# Reshaping a minibinder against an OstA-like protein

The starting design is a 66-residue minibinder against an OstA-like family protein from Dichelobacter nodosus. All structures and binding outcomes here are computational predictions, not assay results.

Target: MRLIFLVLMLWIMPIYAQNKIQDEISLSADQGEYDAEKGIATYTGHVAIAQANMKLTGDKVVVHFDKGAVTKIEAWGRRVTFHYQPNNEPAITGQGDFMVYVIHTATVEIEGDASVMQGDNETKAERLTYQLKQQRLRGKRIQMTLNPKTK

Starting design: EKISFRLAGIIITLPVKNAKAMLQMLEQFYEGGAISREEYERKRREFYEKYGDYLAAEEAEEEAEQ

The predicted pose of the binder on its target:
Amino acid sequence: MRLIFLVLMLWIMPIYAQNKIQDEISLSADQGEYDAEKGIATYTGHVAIAQANMKLTGDKVVVHFDKGAVTKIEAWGRRVTFHYQPNNEPAITGQGDFMVYVIHTATVEIEGDASVMQGDNETKAERLTYQLKQQRLRGKRIQMTLNPKTK
Amino acid sequence: EKISFRLAGIIITLPVKNAKAMLQMLEQFYEGGAISREEYERKRREFYEKYGDYLAAEEAEEEAEQ
């Protein structure tokens, strides 16, 4: 009679590790404060935010809380930058003067001479919206520069 | 050089000179209802254990400047 103990260990470890690591937000800044009445935290100076394979940088960041959970992150700077590494795709980078990251929809909105690049392709607009899960880019008054791999 | 502390589901990193500001943020999260009383008390103890020396140094500098 031989018991299969290895199966139980495999089931527990992968599920536990994946769920906890992927949801955590880290933020670094020079200064920070929280306004309990407005439910916002304000961070200034070399602000960097990371969540899983997404990174965002700015000069000033406001984080919105509702019922103890982050709902939205606003960033301002000259420039605000965005970096996202999808699975099995080239990295996506973006920049603008202002960005909004909405947690629930995993959506980044970019304003102020906005541009997004992936591989050799660049998209510019007054406003760009990128949906991380759908990997979909939308914008208003778009200009695109498509660079075929070979000329 | 920097201190890192988990507050309300975010790992926040600030320069050590802003340890008092980090503690004030913890207190404001509790006052605003973003964290429970039990979490606040545990987090407050953890903060003093890790960064209490920075708080004491910051208070000493403030008193010397007055």
């Amino acid at each position: 009679m031989r018991l299969i103990f290895l199966v139980l260990m495999l089931w527990i470890m992968p599920i536990y590790a994946q769920n906890k690591i992927q949801d955590e937000i880290s933020l670094s800044a020079d200064q920070g404060e929280y306004d309990a009445e407005k439910g916002i935290a304000t961070y200034t100076g070399h602000v960097a935010i990371a969540q899983a394979n997404m990174k965002l940088t700015g000069d000033k960041v406001v984080v919105h809380f509702d019922k103890g959970a982050v709902t939205k992150i606003e960033a301002w700077g000259r420039r605000v930058t965005f970096h996202y590494q999808p699975n099995n795709e080239p990295a996506i980078t973006g920049q603008g003067d202002f960005m909004v990251y909405v947690i629930h929809t995993a959506t980044v909105e970019i304003e102020g001479d906005a541009s997004v690049m992936q591989g050799d392709n660049e998209t510019k607009a007054e406003r760009l919206t990128y949906q991380l899960k759908q990997q979909r880019l939308r914008g208003k008054r778009i200009q695109m520069t498509l660079n075929p791999k070979t000329k | 050089e920097k201190i890192s502390f988990r507050l309300a589901g975010i790992i926040i990193t600030l320069p050590v000179k802003n340890a008092k500001a980090m503690l004030q943020m913890l207190e404001q999260f509790y006052e605003g209802g973003a964290i429970s009383r039990e979490e606040y008390e545990r987090k407050r103890r953890e903060f003093y254990e890790k960064y209490g020396d920075y708080l004491a140094a910051e208070e000493a500098e403030e008193e010397a400047e007055q």

The binder's second strand pairs with a target strand, with backbone hydrogen bonds joining binder Ile11 and Thr13 to target Ile25, Leu27 and Ala29. The binder's first helix lays Met25, Gln28 and Phe29 across an aromatic patch formed by target Tyr34, Tyr43 and Phe65.

## Round 1: Leu14His + Asn18Leu + Gly32Phe

These replacements are predicted to be very harmful, leaving no reliable pose. Originally, binder Leu14 rests on target Ala29 and Gln31, Asn18 hydrogen-bonds to the target Asp30 backbone, and binder Gly32 grazes target Ala36. Lost packing, lost polarity or added bulk could each be responsible.

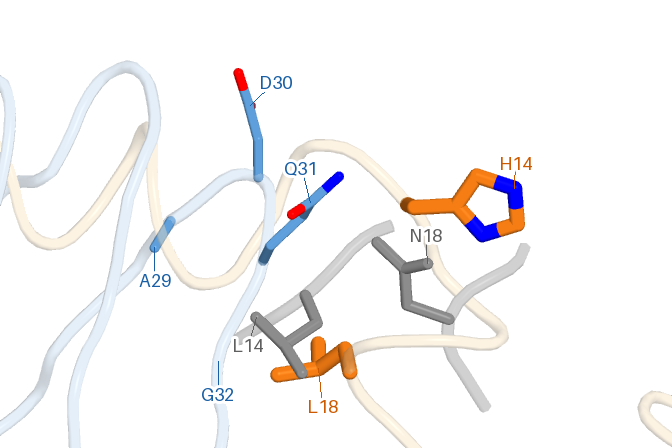
Asn18Leu + Leu14His, overlaid on the earlier pose near target Ala29 to Gly32, with old side chains gray, new ones orange and target residues blue. Dashes in these pictures mark polar contacts in a single prediction; the text counts only contacts that most of the models share.

## Round 2: Ile11Thr + Ala34His

The pair is predicted to be harmful. Thr11 keeps the strand pairing but gives up isoleucine's packing against target Glu24. In the loop after the helix, His34 reaches further than alanine, hydrogen-bonding to target Tyr34 and the Gly68 backbone. The contacts do not clearly explain the decline.

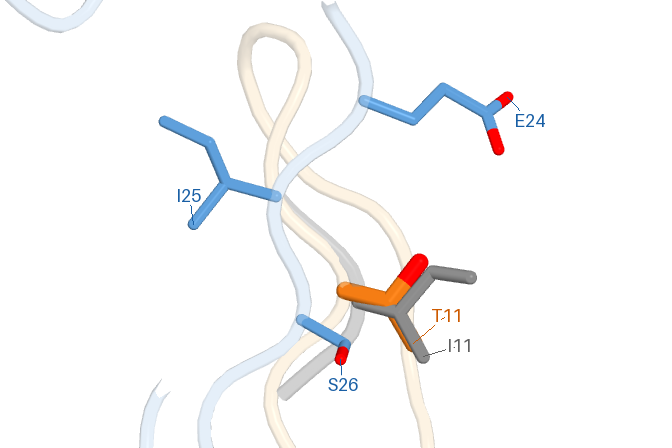
Ile11Thr beside target Glu24, Ile25 and Ser26.

## Round 3: Arg6Leu

On its own, this replacement is predicted to be severely harmful. Arg6, on the binder's first strand, forms a salt bridge with target Glu24, which uncharged leucine cannot do. No dependable pose remains, suggesting that the charge pair helps position the binder.

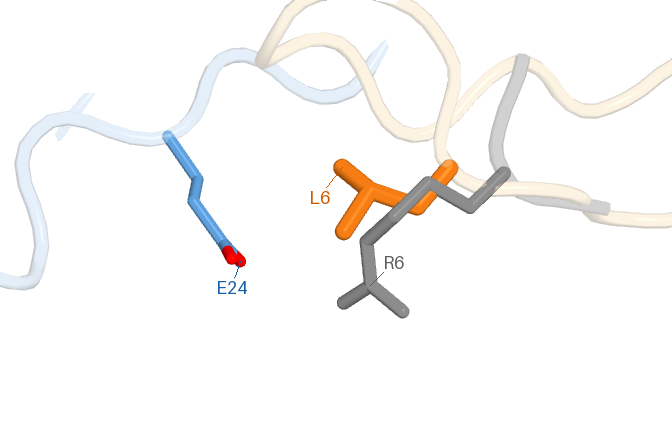
Arg6Leu next to target Glu24.

## Round 4: Thr13Tyr

Tyrosine is predicted to be harmless but no improvement, so the starting design remains the current lead. Backbone bonds to target Leu27 and Ala29 persist, packing extends from target Ser28 to Leu27, and binder Lys2 gains a hydrogen bond to Ser28. The site probably tolerates a ring because its pairing runs through the backbone.

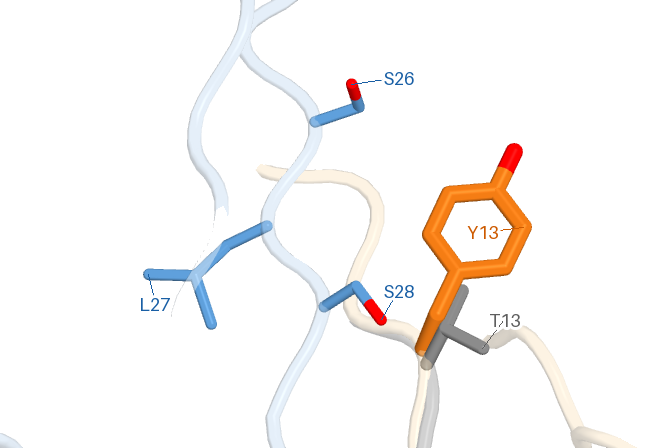
Thr13Tyr alongside target Ser26, Leu27 and Ser28.

## Round 5: Ala8Gly

Removing this methyl group is predicted to be helpful, and the variant becomes the current lead. Ala8, in the loop between the binder's strands, packs against target Phe65, whereas glycine only brushes Phe65, Gly68 and Val70. Glycine's flexibility or small size may let the turn settle more comfortably.

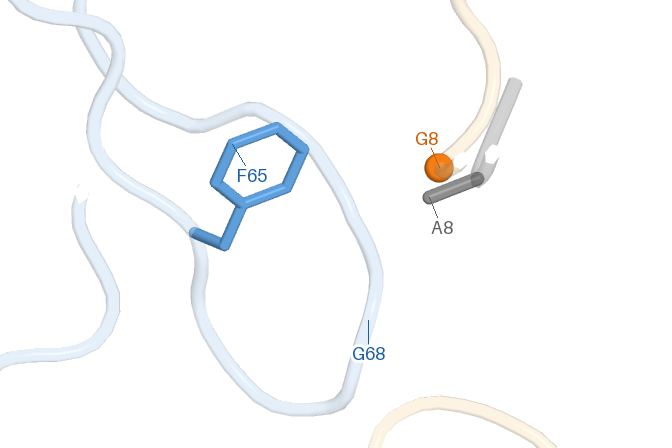
Ala8Gly near target Phe65 and Gly68.

## Round 6: Leu14Arg + Pro15Tyr + Gln28Val

This set is predicted to be very harmful, and the binder cannot be placed with confidence. In the current lead, Leu14 and Pro15 cover target Ala29 to Gln31, while Gln28 leans on target Tyr34. Larger residues may crowd the strand's end, and valine suits helices poorly, but these effects are not separated.

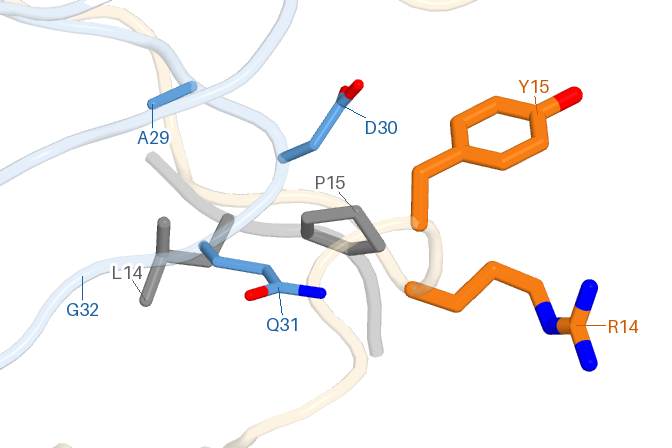
Leu14Arg + Pro15Tyr, superimposed on the earlier pose by target Ala29 to Gly32.

## Round 7: Ile12Leu + Leu14Tyr + Met25Arg

A strongly harmful effect is predicted, with no trustworthy pose. Binder Ile12 normally meets target Tyr43, Leu14 meets target Ala29 and Gln31, and Met25 spans target Gly32, Glu33, Tyr34 and Tyr43. Putting arginine's charge into that packed site is one plausible cause.

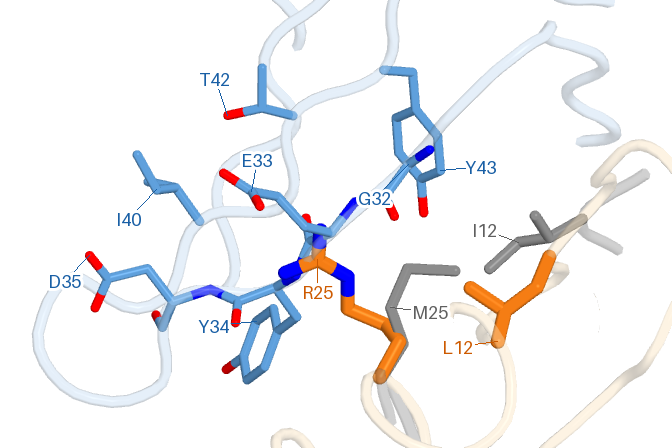
Met25Arg + Ile12Leu, laid onto the earlier pose near target Gly32, Glu33, Tyr34 and Tyr43.

## Round 8: Met25Lys + Gln28Gly

Together these helix replacements are predicted to be very harmful, and the pose becomes uncertain. Both original side chains touch target Tyr34. Lysine brings charge to the aromatic patch, while glycine removes a side chain and may loosen the helix.

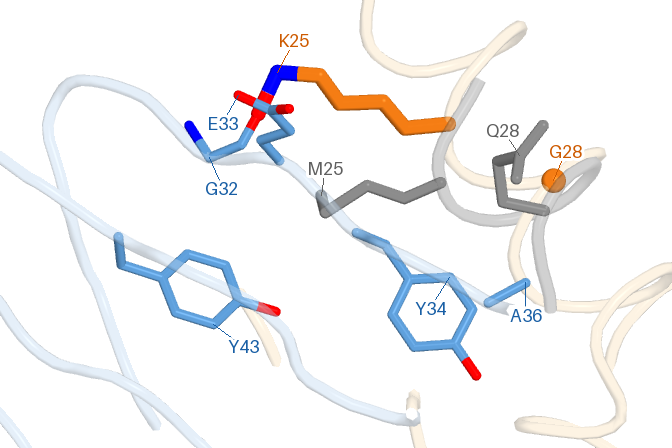
Met25Lys + Gln28Gly facing target Gly32, Glu33, Tyr34, Ala36 and Tyr43.

## Round 9: Asn18Leu

Alone, this loop replacement is predicted to be very harmful. Leucine trades the hydrogen bond to the target Asp30 backbone for packing against target Gln31, and binder Met25 loses contact with target Tyr43. A wholly nonpolar side chain probably suits the polar surroundings of position 18 poorly.

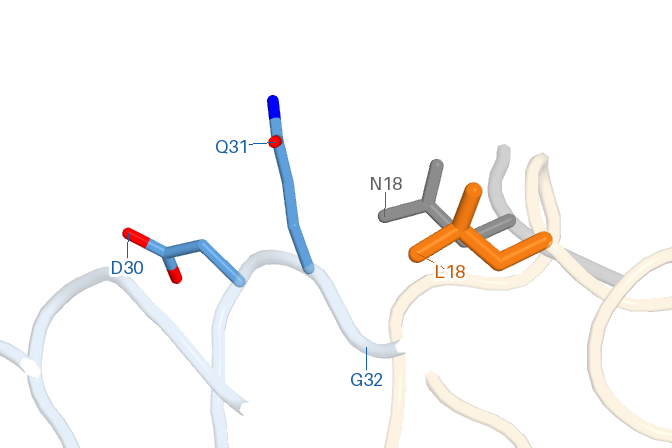
Asn18Leu by target Asp30, Gln31 and Gly32.

## Round 10: Ile11Thr + Asn18Lys + Gln24Asp

The combination is predicted to be helpful, and all three replacements carry forward. Thr11 retains the strand pairing while shedding packing against target Glu24 and Ser26. Lys18, like leucine, exchanges the bond to target Asp30 for contact with Gln31, but its charged tip may better suit this polar, acidic neighborhood. Helix position 24 has no lasting target contact before or after. No single replacement can be credited.

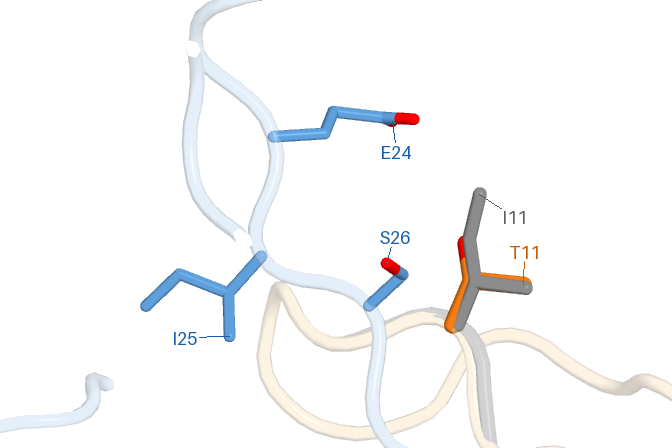
Ile11Thr opposite target Glu24, Ile25 and Ser26.

## Round 11: Thr13Trp + Ala34Gln

Predicted to be helpful, this pair joins the current lead. Trp13 preserves the backbone pairing and contact with target Ser28, and binder Lys2 gains hydrogen bonds to target Ser28 and the Ala29 backbone. Where alanine only skimmed target Gly68, Gln34 hydrogen-bonds to target Tyr34 and the Lys67 and Gly68 backbones. That may secure the loop, though either replacement could supply the gain.

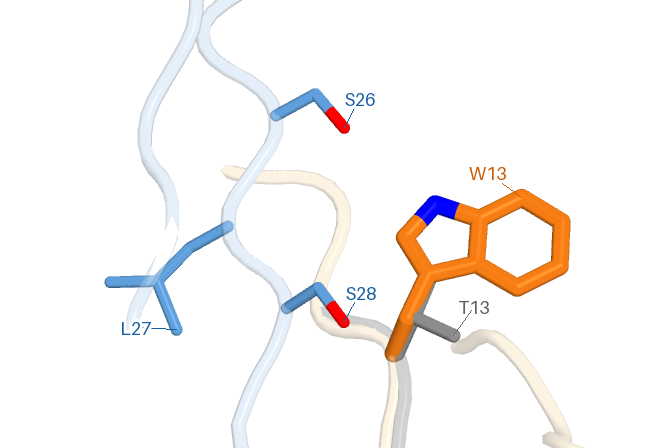
Thr13Trp beside target Ser26, Leu27 and Ser28.

## Round 12: Gly9Trp

Tryptophan here is predicted to be harmful. Gly9 hardly reaches target Ile25, whereas Trp9 forms a backbone bond with it and lies against target Gln22, Asp23 and Ala69. Strain from losing a glycine in the turn may outweigh the added contacts.

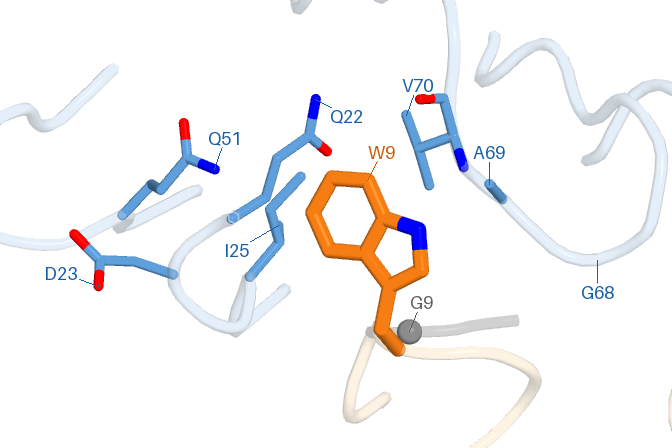
Gly9Trp among target Gln22, Asp23, Ile25 and Ala69.

## Round 13: Gly8Asn + Ile10His + Phe29Leu

The trio is predicted to be very harmful, and the pose shifts. Asn8 presses against target Phe65 and Gly68, which glycine only grazed. His10 hydrogen-bonds to target Tyr43 but loses isoleucine's contacts with Val63 and Val70. Leu29 keeps target Tyr34 but misses Phe65 and Gly68, and binder Gln34 loses its bond to target Lys67. Poorer filling of this hydrophobic region is a likely explanation.

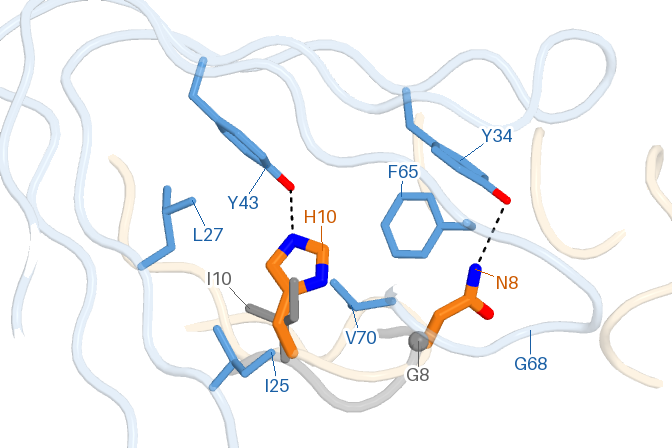
Ile10His + Gly8Asn near target Ile25, Tyr43, Phe65, Gly68 and Val70.

## Round 14: Ile10Val + Lys18Arg

These replacements are predicted to be harmless, with no gain, and are not kept. Val10 retains target Ile25 and touches Phe65 in place of Val63 and Val70. Arg18 keeps target Gln31 and adds a bond to the Asp30 backbone. Each preserves its position's chemical character, which probably explains the tolerance.

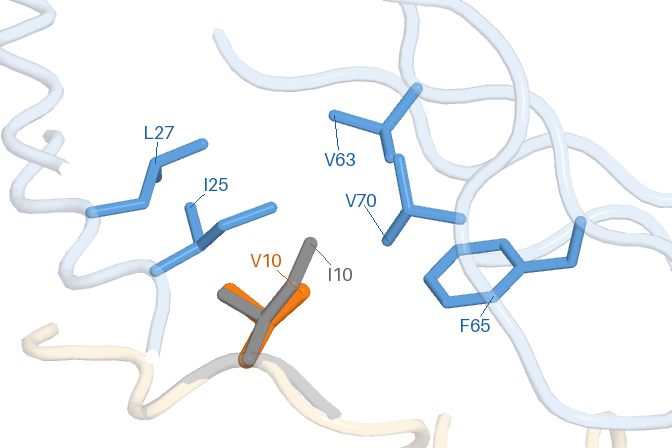
Ile10Val amid target Ile25, Leu27, Val63, Phe65 and Val70.

## Round 15: Thr11Gln + Lys18Tyr

The prediction for this pair is strongly harmful. Gln11 maintains the backbone pairing but lacks the hydrogen bond that Thr11 makes to target Glu24 in the current lead. Tyr18 adds packing against target Asp30 and a hydrogen bond to Gln31, yet removes a positive charge. Either loss could matter.

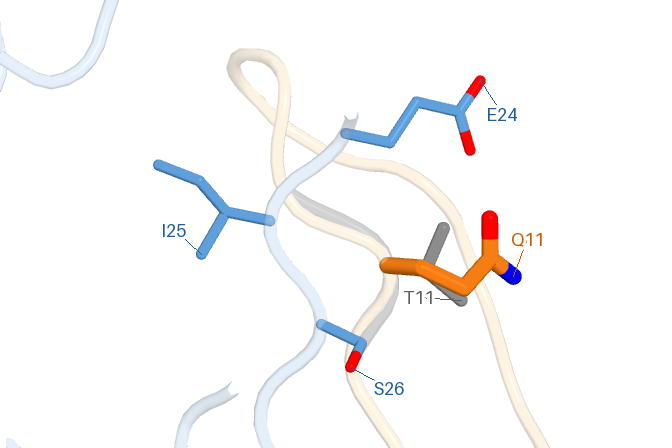
Thr11Gln next to target Glu24, Ile25 and Ser26.

## Round 16: Thr11Asn + Phe29Leu + Gln34Leu

This variant is predicted to be very harmful and has no reliable pose. Leu34 cannot reproduce glutamine's side-chain hydrogen bonds, Leu29 lacks the ring that lay against target Tyr34 and Phe65, and Asn11 may disturb the link to target Glu24. Their separate effects are unknown.

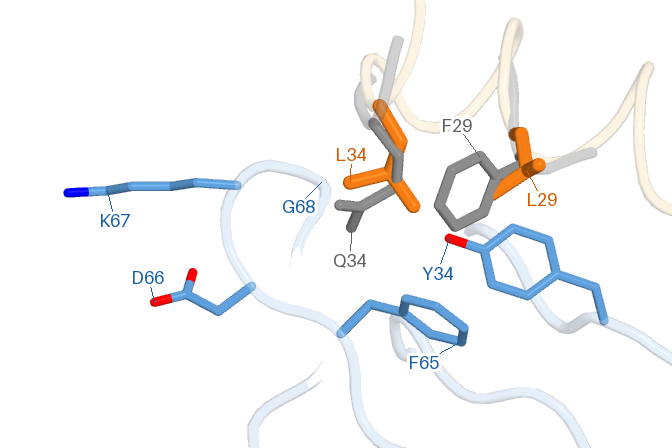
Gln34Leu + Phe29Leu by target Tyr34 and Phe65 to Gly68.

## Round 17: Ile12Met + Lys18Asn + Gln28Trp

Jointly, these are predicted to be very harmful. Met12 still meets target Tyr43, Asn18 swaps contact with target Gln31 for bonds to the Asp30 and Gly32 backbones, and Trp28 reaches target Ala36 as well as Tyr34. However, binder Leu14 loses target Gln31, and Met25 gives up target Gly32 and Glu33 for Phe65. The new side chains may disturb their neighbors' packing.

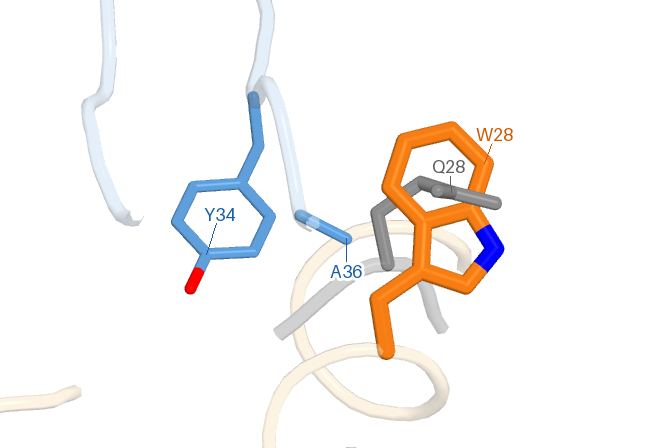
Gln28Trp against target Tyr34 and Ala36.

## The final design

The best design comes from round 11 and carries Ala8Gly + Ile11Thr + Thr13Trp + Asn18Lys + Gln24Asp + Ala34Gln. It is predicted to be far better than the start, with a confidently modelled interface.

Final design: EKISFRLGGITIWLPVKKAKAMLDMLEQFYEGGQISREEYERKRREFYEKYGDYLAAEEAEEEAEQ

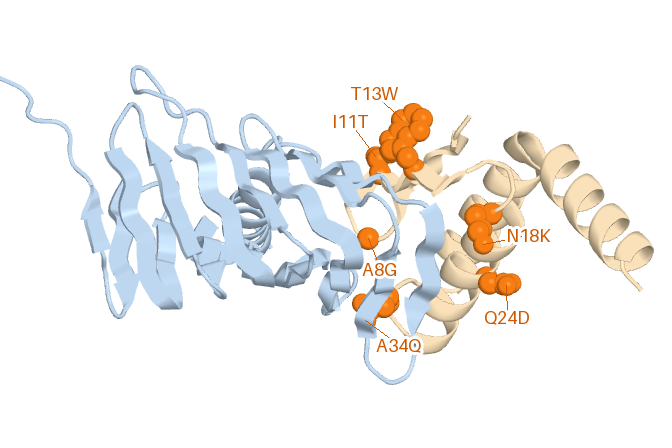
The final complex, with the target pale blue, the binder pale orange and side chains that differ from the start as orange spheres.

## What this target wants from a binder

The predictions favor a binder strand paired with target Ile25 to Ala29 through positions 11 and 13, supported by Arg6 opposite target Glu24. Position 13 accepts large aromatics, while threonine at 11 appears in both a helpful and a harmful combination. The favored designs keep nonpolar packing from isoleucine or valine at 10, Ile12, Leu14, Pro15, Met25 and Phe29, although these were changed only in combinations.

At the edges, the predictions favor glycines at binder positions 8 and 9, lysine or arginine at 18, and glutamines at 28 and 34 beside target Tyr34. They disfavor leucine at 6 or 18, tryptophan at 9, and combinations that put charge at 25 or remove the ring at 29. Added contacts alone do not reliably improve predicted binding.